The target is an (S)-ureidoglycine aminohydrolase cupin domain-containing protein from Hyphomicrobiales.

Target sequence: MQTNLLTFSLEGVAPRLDAPGERRLAGDPQFRIWNLERAADGRVASGVWETTPGKWRSIYAGKWEFCTIVSGSLTITEDDQEPVVYRVGDSFVIRDGFQGTWEAEEITRKHYVVHLAAPA

Starting nanobody, numbered sequentially along the chain: QVKLEESGGGSVQTGGSLRLTCAASGRTSSIKVVGWFRQAPGKEREFVSGINFGFDLTGYADSVKGRFTISRDNAKNTVDLQMNSLKPEDTAIYYCAASLLDISPGAEREYAYWGQGTQVTVSS

All structures and binding effects described here are computed predictions, and none has been measured in an experiment.

## Step 1: position 57

The first substitution is Leu57 to Lys, in the binder's CDR2. The model cannot place the starting nanobody reliably on the target, so Leu57 has no defined partners.

The variant scores below the starting design, which remains the running best. Its placement is also uncertain, so there are no contacts from which to explain the decline.

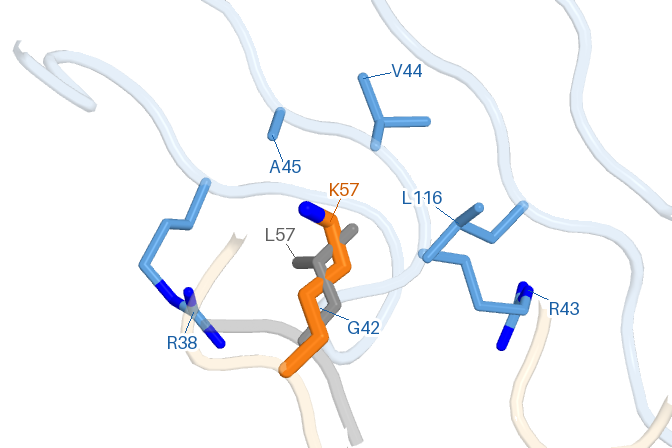
Leu57 to Lys, with the old side chain in gray, the new one in orange and target residues, including Arg38, Gly42, Arg43 and Leu116, in blue. In every panel, a dashed line is a polar contact in that particular model; only those that persist from model to model count as bonds in the text.

## Step 2: position 101

In CDR3, the binder's Leu101 is changed to Asp. With the complex still undefined, no contacts can be assigned to the leucine.

The predicted effect is large and positive, and the variant becomes the running best. The nanobody now adopts a defined position, in which Asp101 forms a salt bridge with the target's Arg23 and rests against its Ile59. A short polar side chain probably suits this site better than a hydrocarbon, and the charge pairing may help to fix the orientation of the loop.

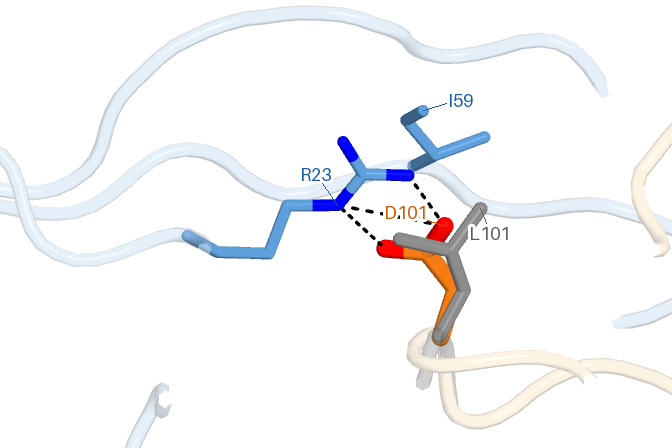
Leu101 to Asp, shown with target residues Arg23 and Ile59.

## Step 3: position 106

This step substitutes Gly106 to Asn in CDR3. The glycine only grazes the target's Pro119.

The substitution is computed to be unfavorable and is not kept. Asn106 gains a hydrogen bond to the backbone of target Ala117, but CDR2 shifts. The binder's Leu57 leaves target Gly42 and Arg43 for Ala45, and its Phe55 loses Ala45 while gaining a backbone hydrogen bond to target Asn35. The binder's Lys65 also comes near the similarly charged target Arg43. This rearrangement may cost more than the new bonds provide.

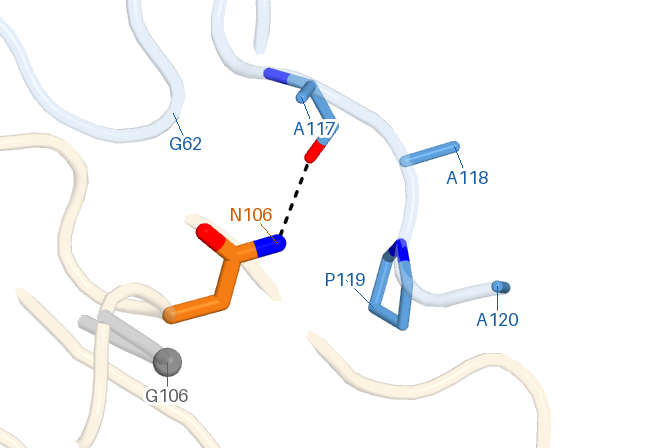
Gly106 to Asn, shown with target residues Gly62, Ala117 and Pro119.

## Step 4: positions 101 and 103

Two CDR3 substitutions are made together, Asp101 to Val and Ile103 to Tyr. Asp101 pairs with the target's Arg23 and touches Ile59, while Ile103 lies against target Ala61.

The double variant scores far below the running best and is discarded. The model no longer finds a reliable arrangement for the complex. Valine removes the polar group beside Arg23 and tyrosine adds bulk at Ala61, but this step cannot divide the loss between them.

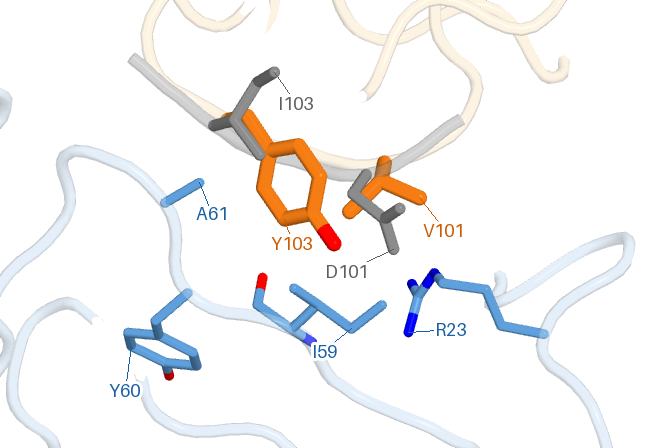
Asp101 to Val and Ile103 to Tyr, shown with target residues Arg23, Ile59, Tyr60 and Ala61.

## Step 5: positions 30 and 104

Ser30 to Trp in CDR1 is combined with Ser104 to Met in CDR3. Ser30 makes only glancing contact with target Gly21 and Glu22. Ser104 shares a backbone-to-backbone hydrogen bond with target Ala61, touches Gly62 and hydrogen-bonds to the backbone of Ala117.

Together they have a negative predicted effect, and neither is retained. Trp30 lies against Gly21 and Glu22, and Met104 reaches target Arg43, Leu116 and Ala117 without the serine's hydrogen bonds. The binder also loses the hydrogen bond from Lys32 to the target's Ala19 backbone, along with the contacts of Phe47 with Pro119 and Leu57 with Leu116. The added bulk seems a poor exchange for these interactions, although neither substitution is isolated.

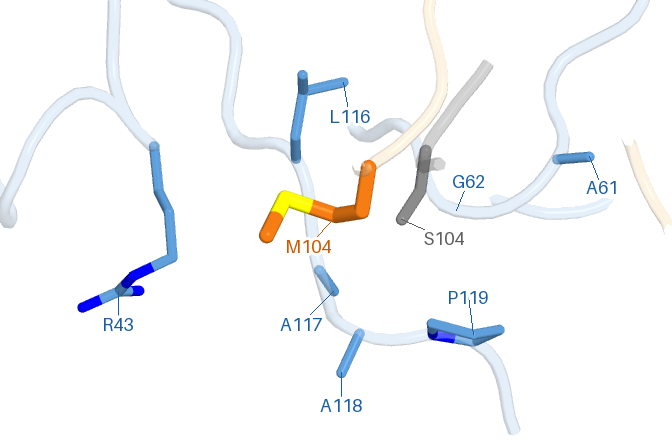
Ser104 to Met, shown with target residues Arg43, Ala61, Gly62, Leu116 and Ala117.

## Step 6: position 57

The substitution is Leu57 to His. In the running best, this CDR2 leucine sits against the target's Gly42, Arg43 and Leu116.

The variant scores above the running best and replaces it. His57 keeps those contacts and adds a hydrogen bond to the backbone of target Asp41. Elsewhere, the binder's Ser30 bonds to the backbone of target Glu22, and the backbone of its Leu100 bonds to target Arg23. Its Phe55 gains contact with target Lys63 but gives up a backbone bond to Arg38. Histidine probably fits because its ring can both cover this surface and satisfy a polar backbone group.

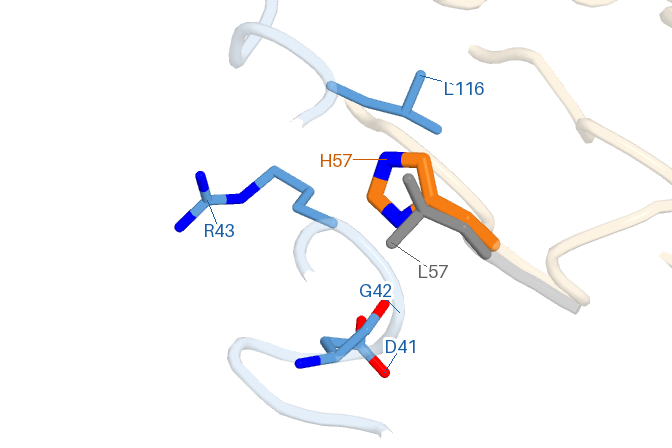
Leu57 to His, shown with target residues Asp41, Gly42, Arg43 and Leu116.

## Step 7: position 57

Next comes His57 to Ile. The histidine hydrogen-bonds to the target's Asp41 backbone and contacts Gly42, Arg43 and Leu116.

This is computed to be strongly unfavorable, so His57 stays. Ile57 touches Gly42, Arg43, Leu116 and also Ala45, but its side chain cannot bond to Asp41. CDR2 finds other partners, including a salt bridge from binder Asp56 to target Arg38, while the bonds from binder Ser30 to Glu22 and from Leu100 to Arg23 disappear. The histidine may therefore help to seat the whole nanobody, which hydrophobic contact alone does less well.

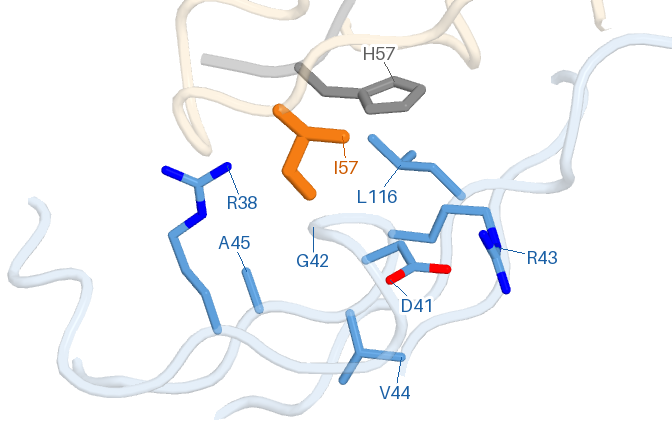
His57 to Ile, shown with target residues Asp41, Gly42, Arg43, Ala45 and Leu116.

## Step 8: position 103

Ile103 to Tyr is now made on its own. The isoleucine's partner on the target is Ala61.

The predicted effect is strongly negative, and the running best is unchanged. Tyr103 still touches Ala61 but acquires no further partner. Around it, the binder loses the Leu100 backbone bond to target Arg23, the Asp101 bond to the backbone of target Ile59, and the contact of Glu110 with Ile59. The larger ring probably displaces neighboring parts of CDR3, and it may have contributed to the loss in step 4.

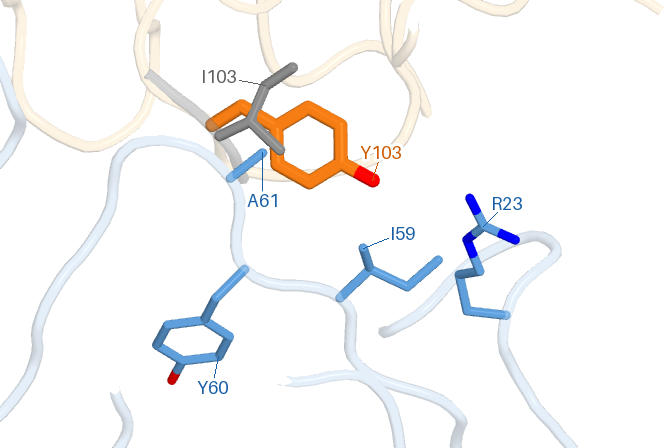
Ile103 to Tyr, shown with target residues Arg23, Ile59, Tyr60 and Ala61.

## Step 9: position 100

The CDR3 residue Leu100 is changed to Tyr. It lies against target Glu22, and its backbone hydrogen-bonds to target Arg23.

The variant scores about level with the running best and is not adopted. Tyr100 makes the same contacts as the leucine. The bond to Arg23 uses the binder's main chain, which may explain why either side chain serves.

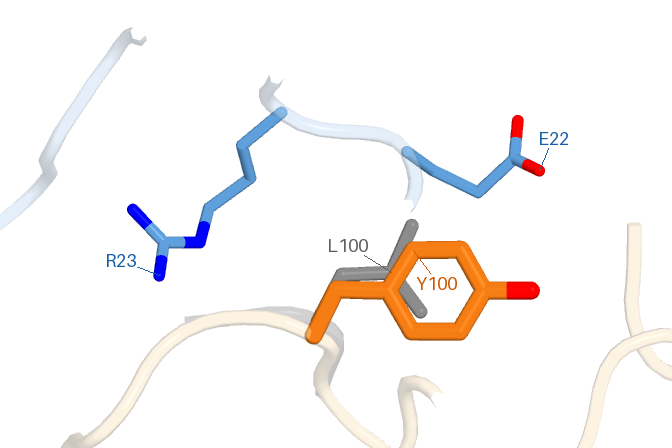
Leu100 to Tyr, shown with target residues Glu22 and Arg23.

## Step 10: positions 54 and 101

This step pairs Gly54 to Phe in CDR2 with Asp101 to Ser in CDR3. The Gly54 backbone hydrogen-bonds to target Arg16 and Asn35. Asp101 touches target Arg23 and Ile59, with a salt bridge to the former and a hydrogen bond to the backbone of the latter.

The pair is computed to be highly unfavorable and is dropped. Phe54 keeps the Arg16 bond and meets target Asp18 and Ile33, but loses Asn35. Ser101 hardly reaches Arg23 or Ile59. Binder Phe53 and Asp56 gain interactions with Arg16, whereas Ser30, Lys32 and Leu100 lose their hydrogen bonds to target Glu22, Ala19 and Arg23, respectively. Serine may be too short, phenylalanine may shift CDR2, or both may apply.

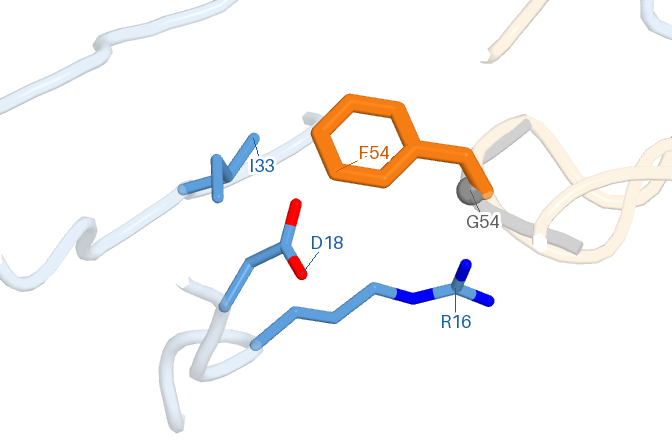
Gly54 to Phe, shown with target residues Arg16, Asp18 and Ile33.

## Step 11: positions 30 and 103

The substitutions are Ser30 to Leu and Ile103 to Trp. Ser30 hydrogen-bonds to the backbone of target Glu22, and Ile103 rests on target Ala61.

The result scores well below the running best, by a large margin, and both are set aside. Leu30 has no lasting contact with the target. Trp103 touches Ala61 and target Ile59 and bonds to the Ile59 backbone, yet binder Leu100 loses its hold on Glu22 and Arg23, and binder Lys32 its bond to Ala19. The pattern resembles that of Tyr103 and suggests crowding, though loss of the Ser30 hydroxyl could also matter.

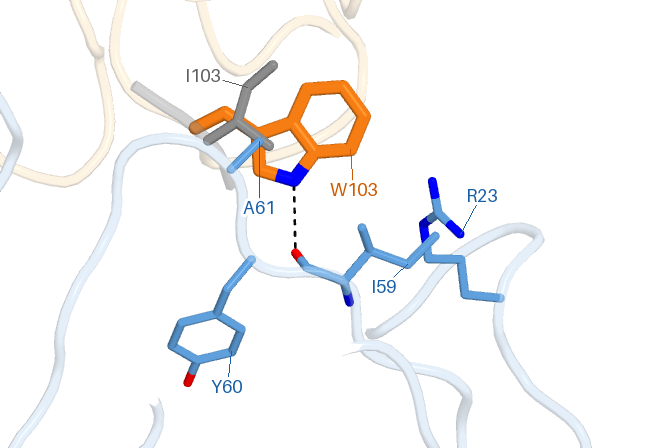
Ile103 to Trp, shown with target residues Arg23, Ile59, Tyr60 and Ala61.

## Step 12: position 57

His57 to Arg replaces the ring that bonds to the target's Asp41 backbone and lies against Gly42, Arg43 and Leu116.

A large negative effect is predicted, and the histidine is kept. Arg57 of the binder preserves the surface contacts but not the Asp41 bond. Binder Phe55 regains its backbone bond to target Arg38, while Ser30, Leu100 and Asp101 lose their hydrogen bonds to target Glu22, Arg23 and Ile59, respectively. A positive charge beside target Arg43 is plausibly unwelcome, as with lysine in step 1. The uncharged isoleucine also does poorly, however, so the missing Asp41 bond is the likelier common factor.

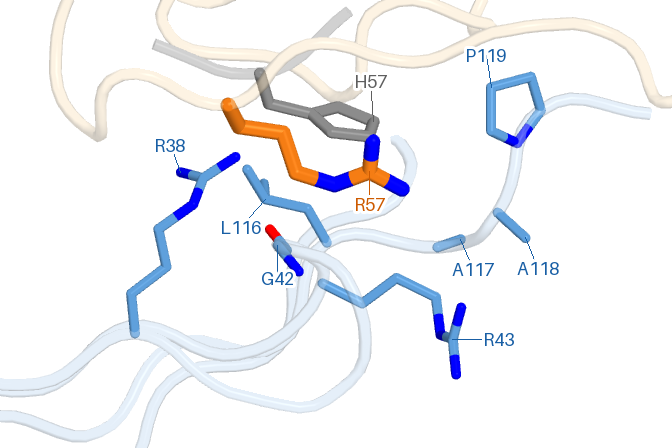
His57 to Arg, shown with target residues Arg38, Gly42, Arg43 and Leu116.

## Step 13: position 103

Ile103 to Glu puts an acidic side chain in place of the hydrophobic one that contacts target Ala61.

The variant scores far below the running best and is not carried forward. Glu103 remains against Ala61, with no salt bridge to offset its charge. The backbone of binder Asp102 gains a bond to target Lys63, but Phe55 loses contact with that lysine, and the Ser30 and Leu100 bonds to target Glu22 and Arg23 are lost. Together with the aromatic variants, this suggests that the site prefers a nonpolar side chain of moderate size.

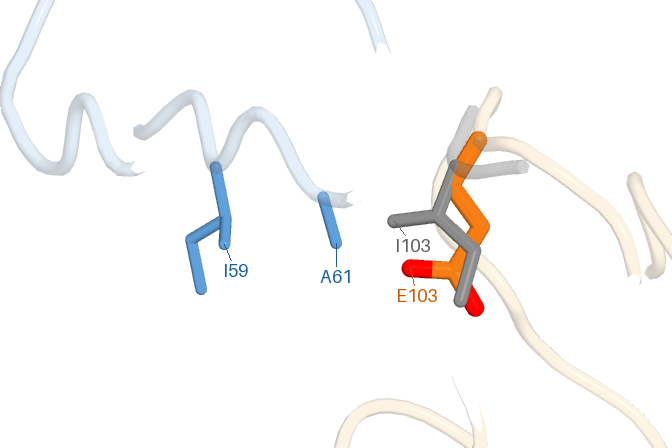
Ile103 to Glu, shown with target residues Ile59 and Ala61.

## Step 14: positions 100 and 110

Leu100 to Tyr is combined with Glu110 to Gly, both in CDR3. Leu100 touches target Glu22 and bonds through its backbone to Arg23, and Glu110 lies against target Ile59 and Ala61.

The predicted effect is strongly positive, and this design becomes the running best. Tyr100 keeps the leucine's interactions and now also leans on Arg23, while Gly110 only skims Ala61. New contacts form from binder Ser30 to target Glu22, from Asp101 to Ser58 and from Arg109 to Ala61.

Because Tyr100 alone is neutral in step 9, the gain appears to depend on Gly110, either by itself or together with the tyrosine. Removing the glutamate may let CDR3 settle closer, and it takes a negative charge away from a largely nonpolar patch.

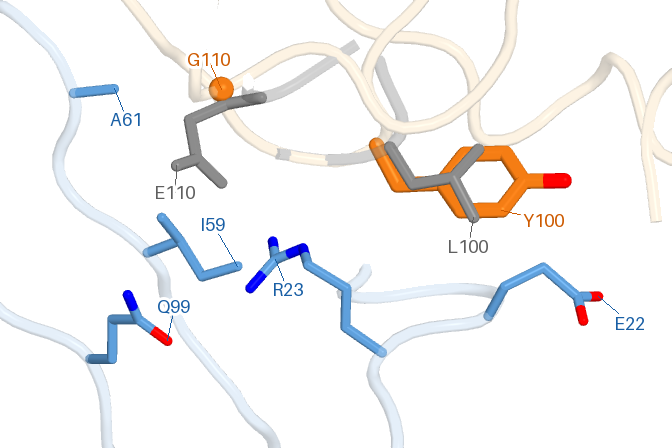
Leu100 to Tyr and Glu110 to Gly, shown with target residues Glu22, Arg23, Ile59 and Ala61.

## Step 15: position 109

The substitution is Arg109 to Asn, in CDR3. The arginine contacts target Ala61 and forms a salt bridge with target Asp96.

The predicted effect is roughly neutral, and Arg109 stays. Asn109 loses the salt bridge and only brushes Ala61, while the backbone of binder Gly54 gains a bond to target Asn35. The Asp96 pairing seems dispensable, perhaps because it is exposed to solvent or because the new bond compensates.

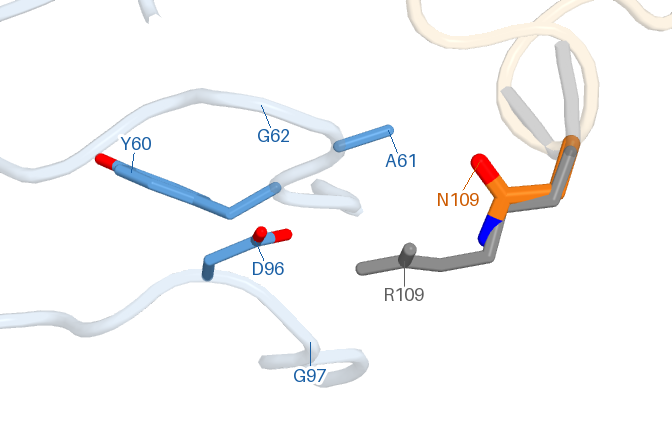
Arg109 to Asn, shown with target residues Ala61, Gly62 and Asp96.

## Step 16: position 101

Asp101 to Asn removes a charge while preserving shape. The aspartate forms a salt bridge with target Arg23, touches Ser58 and Ile59, and bonds to the Ile59 backbone.

The variant scores about the same as the running best, which keeps Asp101. Asn101 retains the contact and hydrogen bond with Ile59, but no longer engages Arg23 or Ser58. In this background, a compact polar group that reaches the Ile59 backbone appears to matter more than the charge.

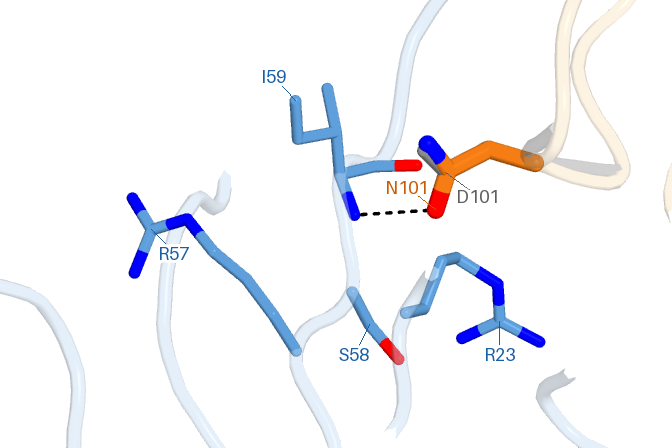
Asp101 to Asn, shown with target residues Arg23, Ser58 and Ile59.

## Step 17: position 101

Asp101 to Trp introduces a large ring where the aspartate pairs with target Arg23, touches Ser58 and bonds to the backbone of Ile59.

The change is computed to be unfavorable and is not kept. Trp101 spreads over target Arg23, Arg57, Ser58 and Ile59, with neither the salt bridge nor the hydrogen bond. Binder Asp102 gains interactions with target Lys63, and Tyr113 bonds to target Glu22. In CDR1, however, Arg27 loses its salt bridge to Glu22 and Ser30 its bond to that residue's backbone. Broader coverage apparently does not replace the polar anchoring.

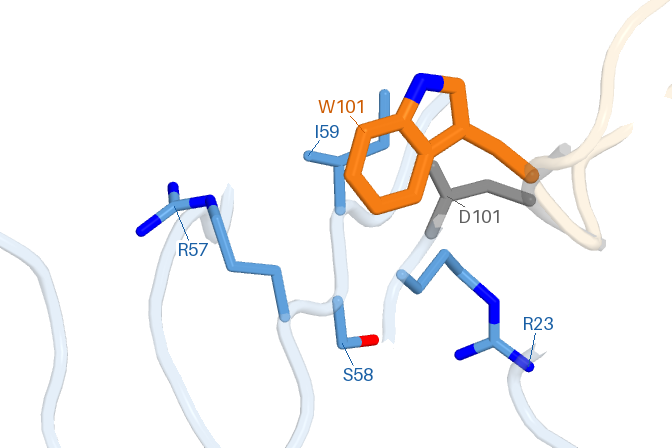
Asp101 to Trp, shown with target residues Arg23, Arg57, Ser58 and Ile59.

## The best design and the target's preferences

The best design is that of step 14, which carries Leu57 to His, Leu100 to Tyr, Leu101 to Asp and Glu110 to Gly. It scores far above the starting nanobody, and its interface is predicted with confidence.

Final sequence: QVKLEESGGGSVQTGGSLRLTCAASGRTSSIKVVGWFRQAPGKEREFVSGINFGFDHTGYADSVKGRFTISRDNAKNTVDLQMNSLKPEDTAIYYCAASYDDISPGAERGYAYWGQGTQVTVSS

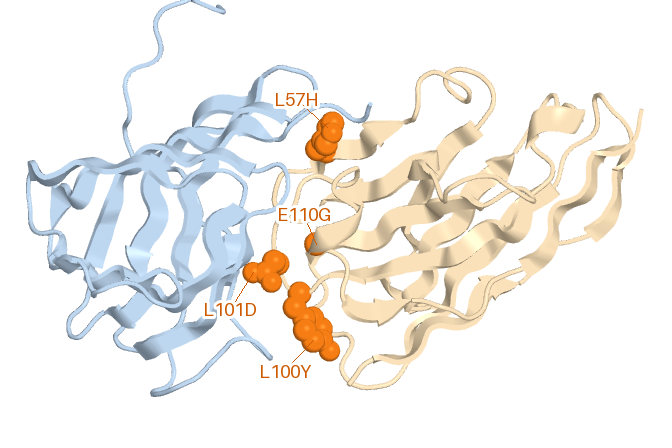
The whole final complex, with the target in pale blue, the binder in pale orange and the side chains that differ from the start as orange spheres.

In the model, CDR3 carries much of the interface, along target Glu22 and Arg23 and the stretch from Ser58 to Gly62. The predictions favor a compact polar residue at binder position 101, Asp or Asn, that can bond to the Ile59 backbone. They also favor Ile103 against Ala61, and Gly110 together with Tyr100. Position 109 tolerates the loss of its charge.

In CDR2, the predictions favor His57, which bonds to the target's Asp41 backbone, with Phe55 nearby covering the hydrophobic Ala45, Val114 and Leu116. In CDR1, Arg27 and Ser30 hold target Glu22, and Lys32 engages Asp18 and Ala19. Ser30, Gly54 and Ser104 are changed only in pairs, so the case for keeping them is less direct.

The predictions disfavor aromatic or acidic residues at binder position 103, long basic or purely hydrophobic residues at 57, tryptophan at 101 and asparagine at 106. Overall, they favor modestly sized side chains that preserve hydrogen bonds to the target's backbone over bulky ones that add local contact and unsettle the neighboring loops.